The starting design is a 76-residue minibinder that lays two helices across the strands and adjoining loops of its target, PTS sugar transporter subunit IIA from Lactobacillus crispatus.

Target sequence, possibly one domain of the protein: FLRLSTLFDGKLIYLLKDKLTKEKVLDLMIDDLEKYHYVESDFRDNVYKREDLYSTAIGGGIAIPHPIKYAATQSKVSFARLNEPIKWDDKNMINVIKLRN

Starting binder sequence: SDYELKVEAEDMDKDEKKEYIKGLKDFIKLLEKNVKKMKKKKEKGEEDEEEEEYIKELEEAIEFLKKYLKKLMKQN

The predicted pose of the binder on its target:
């Protein structure tokens, strides 16, 4: 059980204006989770492994990337809004990303 | 470079903070619209258990963002 104040953090909220790629936005969000010590070194690989199995786009312009395994000692959620939508998979353009460790 | 794509509220001047707050308000509206659409799909019996879980998580995120927005607005 986690309180909203421990799960979310203002420094993990991204309002991104520039056109990016799926990999660039994931890497910048993951880089910060590593910087703040919220994830272990295998987290990045586990997120990409999960995405490779089946896209985490859920429709409505939303993707919810997450690792294939439990990875974190403390749960955190990152949010990104993309002014320039990006292609997430063959069917989905995304302008909202919710990344959970 | 990549750090310039991300803006943290703590480092913003007054004009940057106003723009960031407007962006957050727009983001909250976008998320609320998306949740409403997903709930309407559920009401029509087009259910997906993964989508129900994510609706709940998005509602939690909206609640956080609203509180965070209020905090940022109180700093002035």
């Amino acid at each position: 059980f986690l309180r909203l104040s421990t799960l979310f953090d203002g420094k993990l909220i991204y309002l991104l204006k520039d056109k990016l790629t799926k990999e660039k936005v994931l890497d910048l969000m993951i880089d910060d989770l590593e910087k703040y010590h919220y994830v272990e070194s295998d987290f990045r690989d586990n997120v990409y492994k999960r995405e490779d199995l089946y896209s985490t786009a859920i429709g409505g312009g939303i993707a919810i990337p997450h690792p294939i395994k439990y990875a974190a000692t403390q749960s955190k959620v990152s949010f990104a809004r993309l002014n320039e939508p990006i292609k997430w998979d063959d069917k989905n353009m995304i302008n909202v990303i919710k990344l959970r460790n | 470079s990549d750090y310039e794509l991300k803006v943290e509220a703590e480092d913003m001047d007054k004009d940057e903070k106003k723009e960031y707050i407007k962006g957050l308000k727009d983001f909250i509206k976008l998320l609320e619209k998306n949740v409403k659409k997903m709930k309407k799909k559920k009401e029509k019996g087009e259910e997906d258990e993964e989508e129900e879980e994510y609706i709940k998580e998005l509602e939690e995120a909206i609640e956080f963002l609203k509180k965070y927005l209020k905090k940022l607005m109180k700093q002035n």

On the binder's first helix, Tyr20, Leu24 and Phe27 meet target Leu15, with Phe27 also reaching target Phe79, Ala80, Arg81 and Val96. On the second, Glu57 pairs with target Lys98 and Arg100, while Phe64 and Tyr68 sit by target Phe8 and Ile13, respectively. All structures and outcomes here are computed predictions, untested by experiment. Each trial modifies the incumbent, the best design so far, and is judged against it.

With p.Phe27Met/p.Leu30Ile in place, the binder is predicted to outbind the incumbent by a wide margin. Met27 keeps target Phe79, Arg81 and Val96 but releases Leu15 and Ala80, while Ile30 adds target Ile62 and Arg81 to the Val96 contact that leucine made. The pose shifts, bringing binder Tyr3 and Met12 against the target's N-terminal residues. Exchanging a rigid ring for a flexible chain may let the helix settle, though neither substitution is tested alone. Both carry forward.

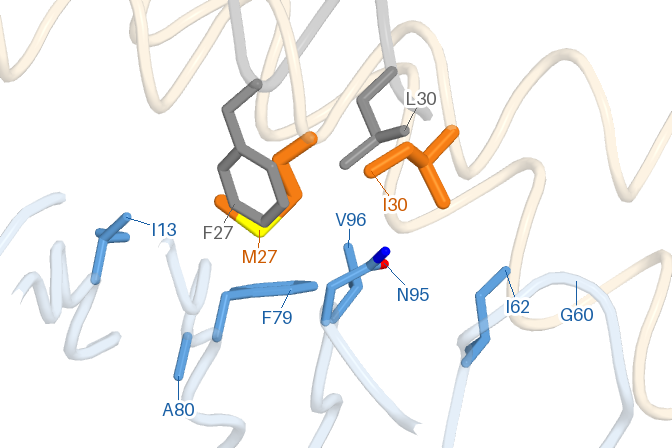
The p.Phe27Met/p.Leu30Ile site, with old side chains gray, new ones orange and target residues, including Ile62, Phe79 and Val96, blue. Dashes in these pictures mark polar contacts in a single prediction; only those that persist from model to model count as bonds in the text.

For the p.Gly23Gln/p.Leu24Trp variant, predicted binding deteriorates sharply. In the incumbent, Gly23 only grazes target Leu15 and Arg81, and Leu24 brushes target Ile13. The variant has no reliable placement, perhaps because there is too little room for the added bulk.

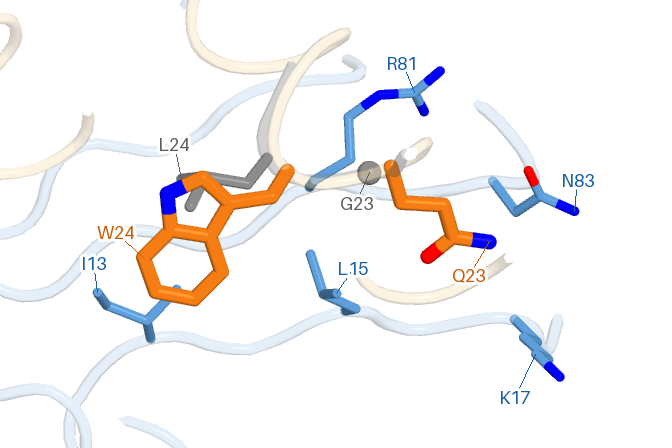
Substitutions p.Gly23Gln/p.Leu24Trp near target Ile13, Leu15 and Arg81.

The binder with p.Tyr20Trp/p.Leu31Val is a much weaker predicted hit than the incumbent. Tyr20 lies against target Leu4, Thr6, Ile13 and Leu15, hydrogen bonding to Thr6 and the Ile13 backbone, and Leu31 touches target Ile62 and Val96. No dependable pose remains. Tryptophan could crowd the first site, or valine fall short at the second.

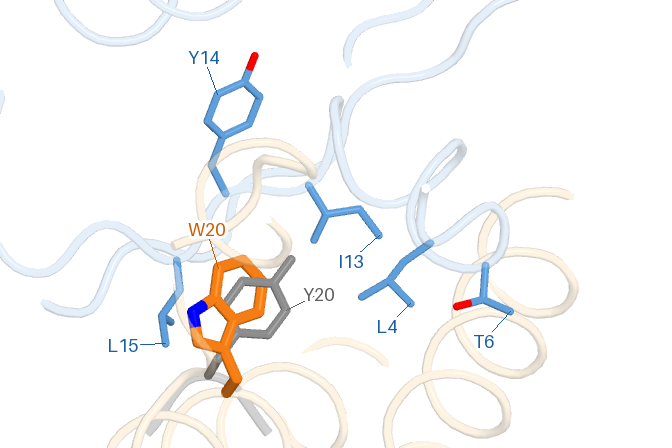
Substitution p.Tyr20Trp among target Leu4, Thr6, Ile13 and Leu15.

With p.Met27Phe/p.Tyr68Ile in place, the modelled binder appears to fall far below the incumbent. Met27 rests on target Phe79, Arg81 and Val96, while Tyr68 covers target Phe8 and Ile13 and hydrogen bonds to Thr6. The variant's position is uncertain. Isoleucine cannot supply that hydrogen bond, but the return of phenylalanine may also contribute.

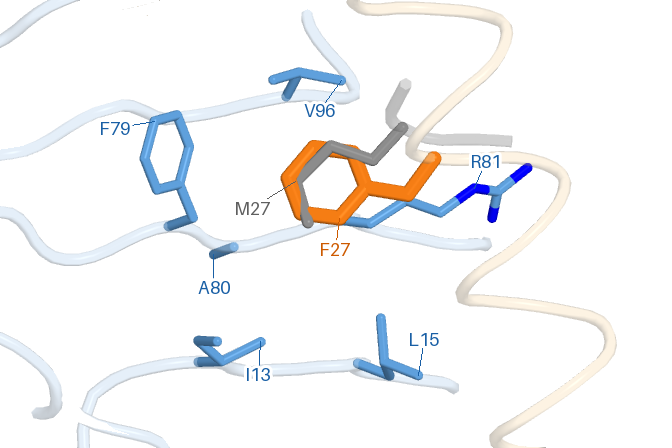
Substitution p.Met27Phe beside target Phe79, Arg81 and Val96.

For the p.Phe64Tyr variant, binding is expected to deteriorate greatly. Phe64 contacts target Phe8, Asp9, Lys11, Ile13 and Phe79, whereas Tyr64 retains only Phe8. The binder moves, and its Tyr3 and Met12 lose their contacts near the target's N-terminus. In this sequence context, the added hydroxyl seems hard to accommodate without rearrangement.

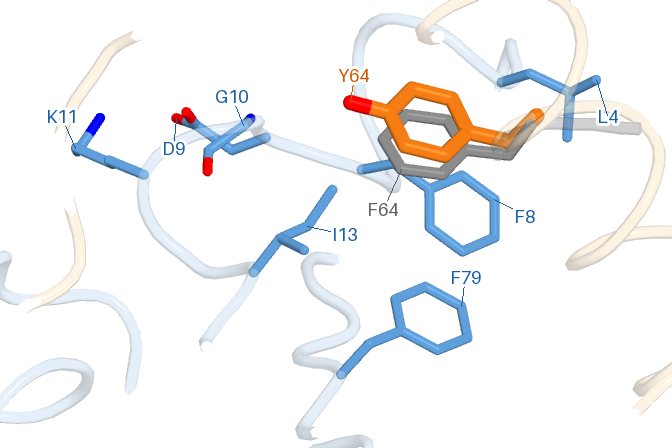
Substitution p.Phe64Tyr near target Phe8, Lys11, Ile13 and Phe79.

The binder with p.Val7Ile/p.Tyr20Phe is predicted to be a far weaker hit. Val7 only skims target Ser5, Thr6 and Leu7, while phenylalanine at binder position 20 keeps the ring but removes the hydrogen-bonding hydroxyl. No convincing complex emerges, and the pairing leaves the cause open.

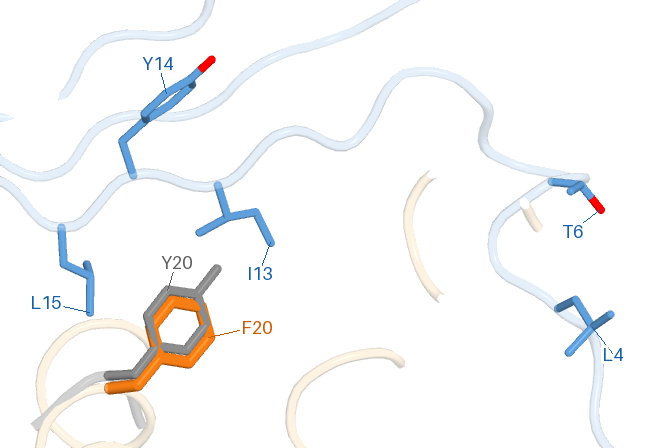
Substitution p.Tyr20Phe beside target Leu4, Thr6, Ile13 and Leu15.

With p.Glu57Ala/p.Tyr68Trp in place, the binder is expected to underperform the incumbent badly. Alanine cannot make Glu57's salt bridges to target Lys98 and Arg100, and tryptophan puts a larger ring where Tyr68 hydrogen bonds to target Thr6. Either change could explain why the binder finds no settled orientation.

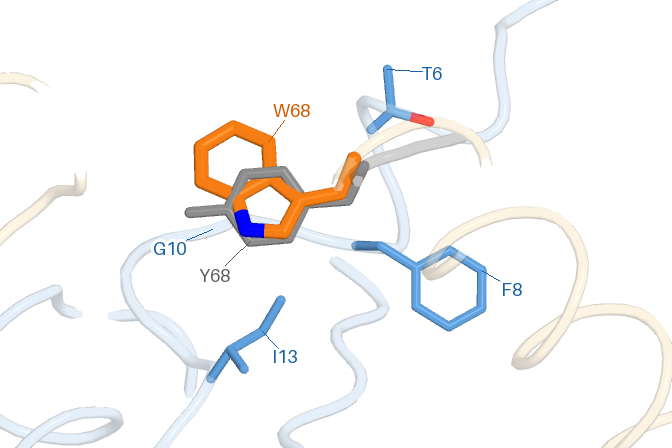
Substitution p.Tyr68Trp near target Thr6, Phe8 and Ile13.

For the p.Leu31Gly/p.Leu58Gln variant, computed binding falls steeply. The two leucines cover target Ile62 and Val96, and target Ile58, respectively, and their replacement leaves no trustworthy pose. Glycine removes a side chain and tends to destabilize helices, while glutamine brings a polar group to a greasy patch.

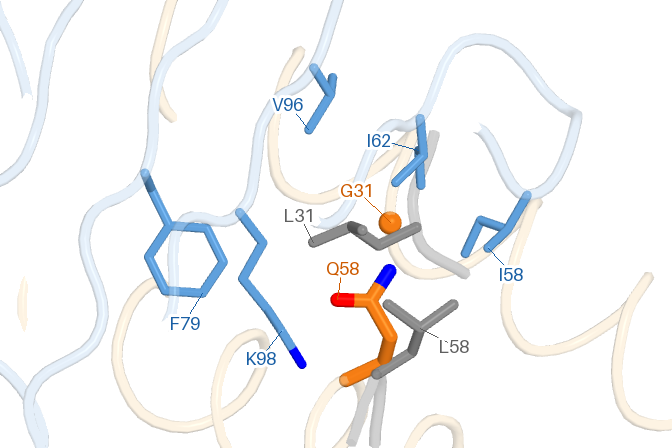
Substitutions p.Leu31Gly/p.Leu58Gln by target Ile58, Ile62 and Val96.

The binder with p.Glu19Ala/p.Glu57Ile is a much weaker hit in the prediction. Glu19 touches target Phe1 and pairs with Lys17, while Glu57 pairs with target Lys98 and Arg100. Without these acids the binder cannot be placed reliably, suggesting that charge pairing matters at one or both sites.

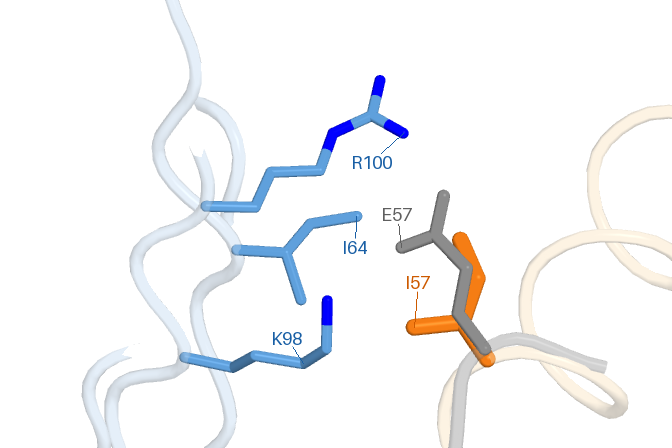
Substitution p.Glu57Ile near target Ile64, Lys98 and Arg100.

With p.Tyr20Met in place, the binder is predicted to outbind the incumbent. Met20 preserves the packing against target Leu4, Thr6, Ile13 and Leu15 while giving up tyrosine's hydrogen bonds. Elsewhere, binder Lys67 gains a salt bridge to target Asp9, although binder Leu31 loses target Val96. Those hydrogen bonds are therefore dispensable here, and a flexible hydrophobic chain may fit better than a ring. Met20 carries forward.

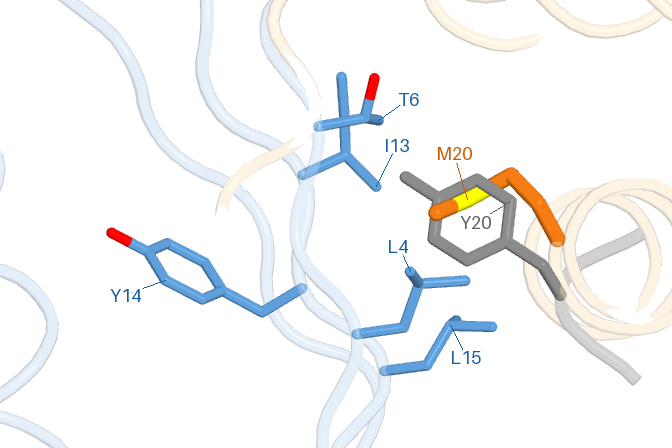
Substitution p.Tyr20Met among target Leu4, Thr6, Ile13 and Leu15.

For the p.Glu16His variant, predicted binding is essentially unchanged. His16 keeps the glutamate's contact with target Phe1 but loses Leu4, while binder Tyr3 gains backbone hydrogen bonds to target Leu2 and Arg3. These changes may offset each other, and the incumbent stays.

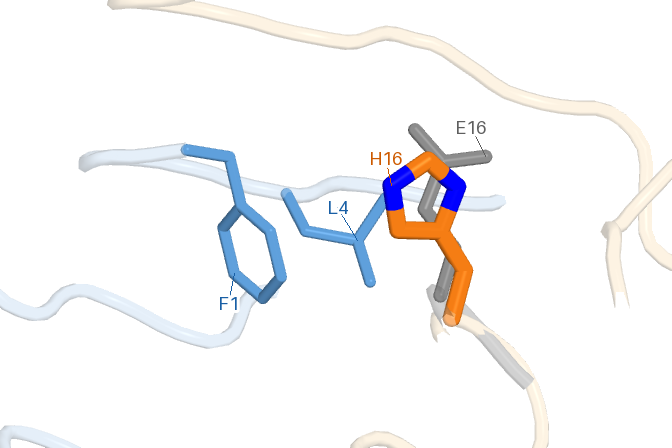
Substitution p.Glu16His beside target Phe1 and Leu4.

The binder with p.Lys6Glu/p.Glu8Asp is a predicted hit comparable to the incumbent. Lys6 touches target Leu4 and makes backbone hydrogen bonds with Ser5 and Leu7, whereas Glu6 instead forms a salt bridge to target Lys35. Asp8, like Glu8, hardly meets the target. This binder loop seems able to trade contacts at little cost, and neither substitution is kept.

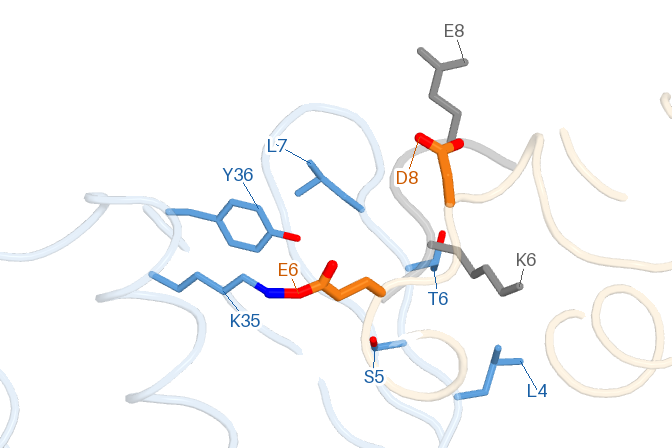
Substitutions p.Lys6Glu/p.Glu8Asp near target Leu4, Ser5, Thr6, Leu7 and Lys35.

With p.Asn34Gln/p.Phe64Tyr in place, the modelled binder appears to match the incumbent. Asn34 hydrogen bonds to the backbone of target Gly59, while the longer Gln34 bonds to the backbones of Ile58 and Gly60. Tyr64 now keeps phenylalanine's packing and hydrogen bonds to the target Phe8 backbone, though binder Lys67 loses its salt bridge. Tyrosine's earlier cost thus appears to depend on context, with Met20 and Gln34 both present this time. The incumbent stays.

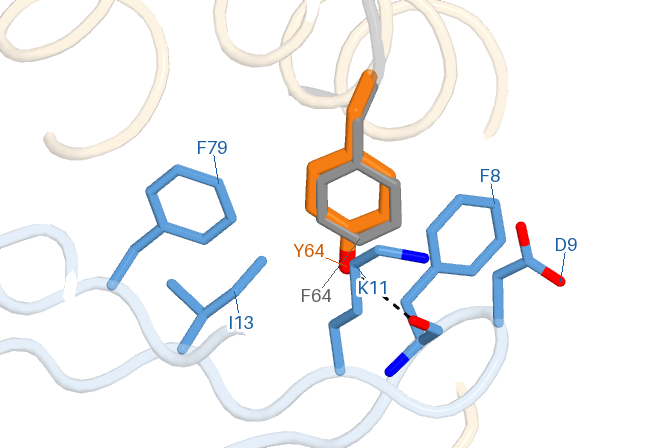
Substitution p.Phe64Tyr among target Phe8, Asp9, Lys11, Ile13 and Phe79.

For the p.Leu31Met/p.Asn34Gln variant, predicted binding improves. Met31 reaches target Phe79 where leucine touched Ile62, and Gln34 again hydrogen bonds to the target Ile58 and Gly60 backbones while lying against Gly59 and Ile62. Binder Leu58 picks up target Ile62, and binder Glu50 pairs with target Arg50. Longer reach plausibly helps, but the credit belongs to the pair, and both carry forward.

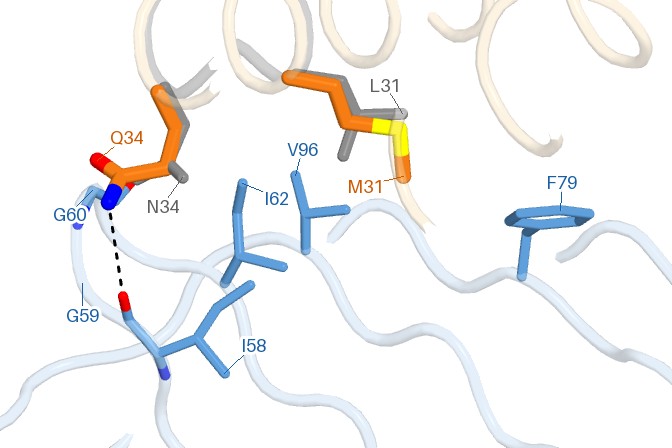
Substitutions p.Leu31Met/p.Asn34Gln by target Ile58, Gly59, Gly60, Ile62 and Phe79.

The binder with p.Val7Thr/p.Ala61Met is expected to be a far weaker hit than the incumbent. Thr7 remains at the fringe of the interface, and Met61 touches target Phe79 and Lys98 just as alanine does. The contacts do not explain the drop, although crowding by methionine is possible.

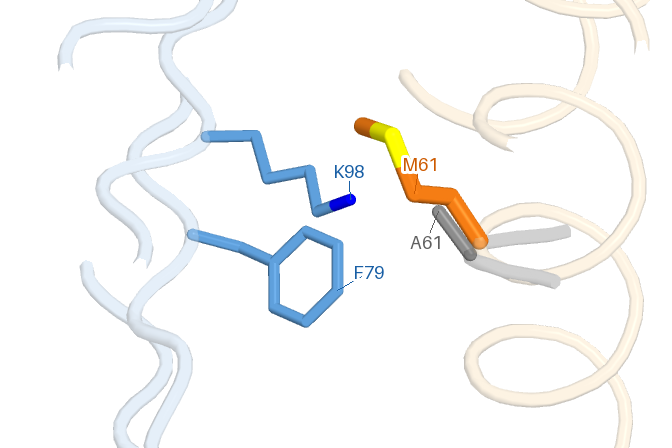
Substitution p.Ala61Met beside target Phe79 and Lys98.

With p.Ile30Val/p.Lys71Pro in place, the binder is predicted to underperform the incumbent. Val30 keeps isoleucine's partners, target Ile62 and Val96, but Pro71 loses lysine's contact with target Phe8. Proline may disturb the second helix, and the smaller valine may also pack less fully.

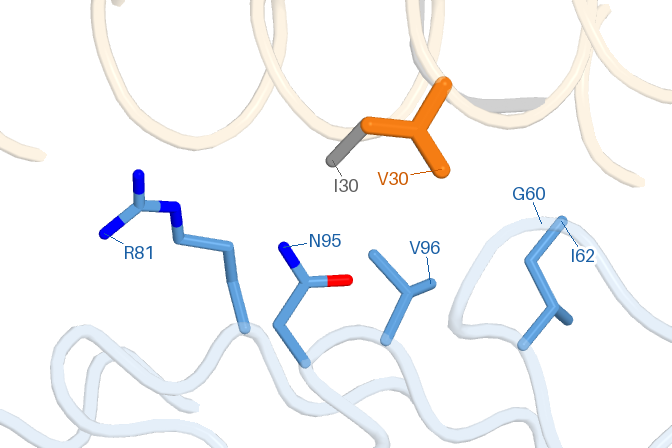
Substitution p.Ile30Val near target Ile62, Arg81 and Val96.

For the p.Leu58Arg/p.Phe64Trp variant, modelled binding deteriorates severely. Leu58 sits on target Ile58 and Ile62, and Phe64 among target Phe8, Lys11, Ile13 and Phe79. The variant adopts no credible pose, perhaps from placing a charge on the isoleucines or an oversized ring at the other site.

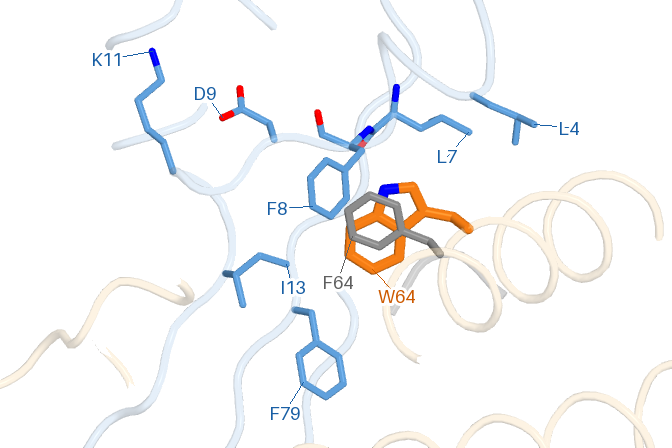
Substitution p.Phe64Trp among target Phe8, Lys11, Ile13 and Phe79.

The binder with p.Leu65Met is predicted to be a hit on a par with the incumbent. Met65 touches target Phe79 as leucine does, while binder Met27 and Met31 lose that ring and binder Ala61 loses target Lys98. The site seems to accept either hydrophobic chain, and Leu65 stays.

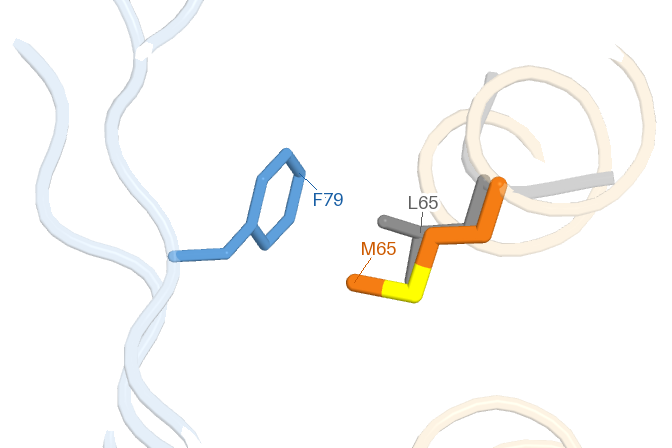
Substitution p.Leu65Met beside target Phe79.

With p.Tyr54Lys/p.Leu58Asp in place, the binder is expected to fall well short of the incumbent. Tyr54 covers target Ile58 and Ile64, whereas Lys54 makes no lasting contact. Asp58 trades leucine's packing on target Ile58 and Ile62 for a salt bridge to Lys98. The pose shifts, and binder Glu16 and Met20 lose target Leu4. The new ion pair apparently cannot repay the lost hydrophobic cover.

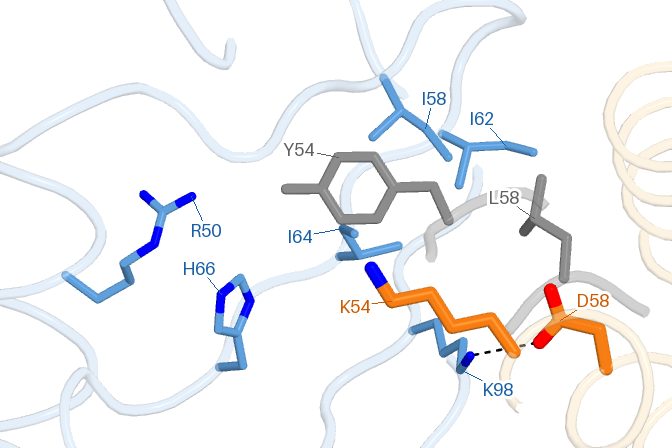
Substitutions p.Tyr54Lys/p.Leu58Asp near target Ile58, Ile62, Ile64 and Lys98.

The best design overall carries p.Tyr20Met/p.Phe27Met/p.Leu30Ile/p.Leu31Met/p.Asn34Gln. It is predicted to bind far better than the starting design, with a confidently modelled interface.

Final binder sequence: SDYELKVEAEDMDKDEKKEMIKGLKDMIKIMEKQVKKMKKKKEKGEEDEEEEEYIKELEEAIEFLKKYLKKLMKQN

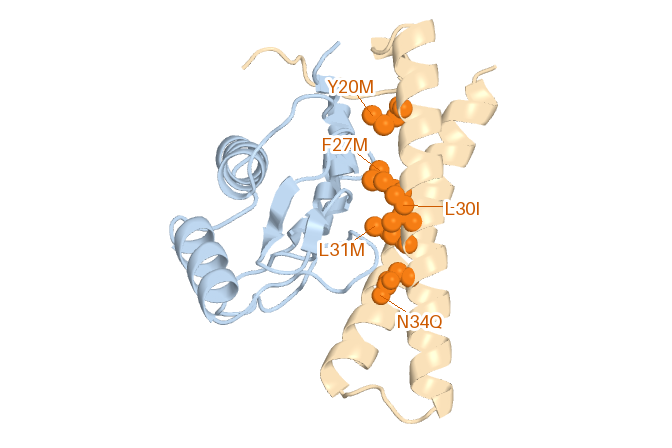
The whole final complex, with the target pale blue, the binder pale orange and side chains that differ from the start shown as orange spheres.

The predictions favor flexible hydrophobic side chains along the binder's first helix: methionine at position 20 against target Leu4, Thr6, Ile13 and Leu15, methionines at 27 and 31 around target Phe79, and isoleucine at 30 on target Ile62 and Val96. Glutamine at binder position 34 supplies hydrogen bonds to the backbone of the target's Ile58–Gly60 loop. Of these gains, only Met20 is shown on its own.

On the second helix, they favor keeping Tyr54 and Leu58 over the target's isoleucines, Phe64 and Tyr68 around target Phe8 and Ile13, and an acid at 57 facing target Lys98 and Arg100. Binder positions 6, 8, 16 and 65 tolerate the alternatives tried, while tyrosine at 64 depends on context.

The predictions argue against polar or charged residues at binder position 58, shorter side chains at 31, added bulk at 23, 24 and 61, tryptophan at 20, 64 and 68, proline at 71, and loss of the acids at 19 and 57. These warnings come from paired substitutions, so each identifies a risk without establishing a single cause.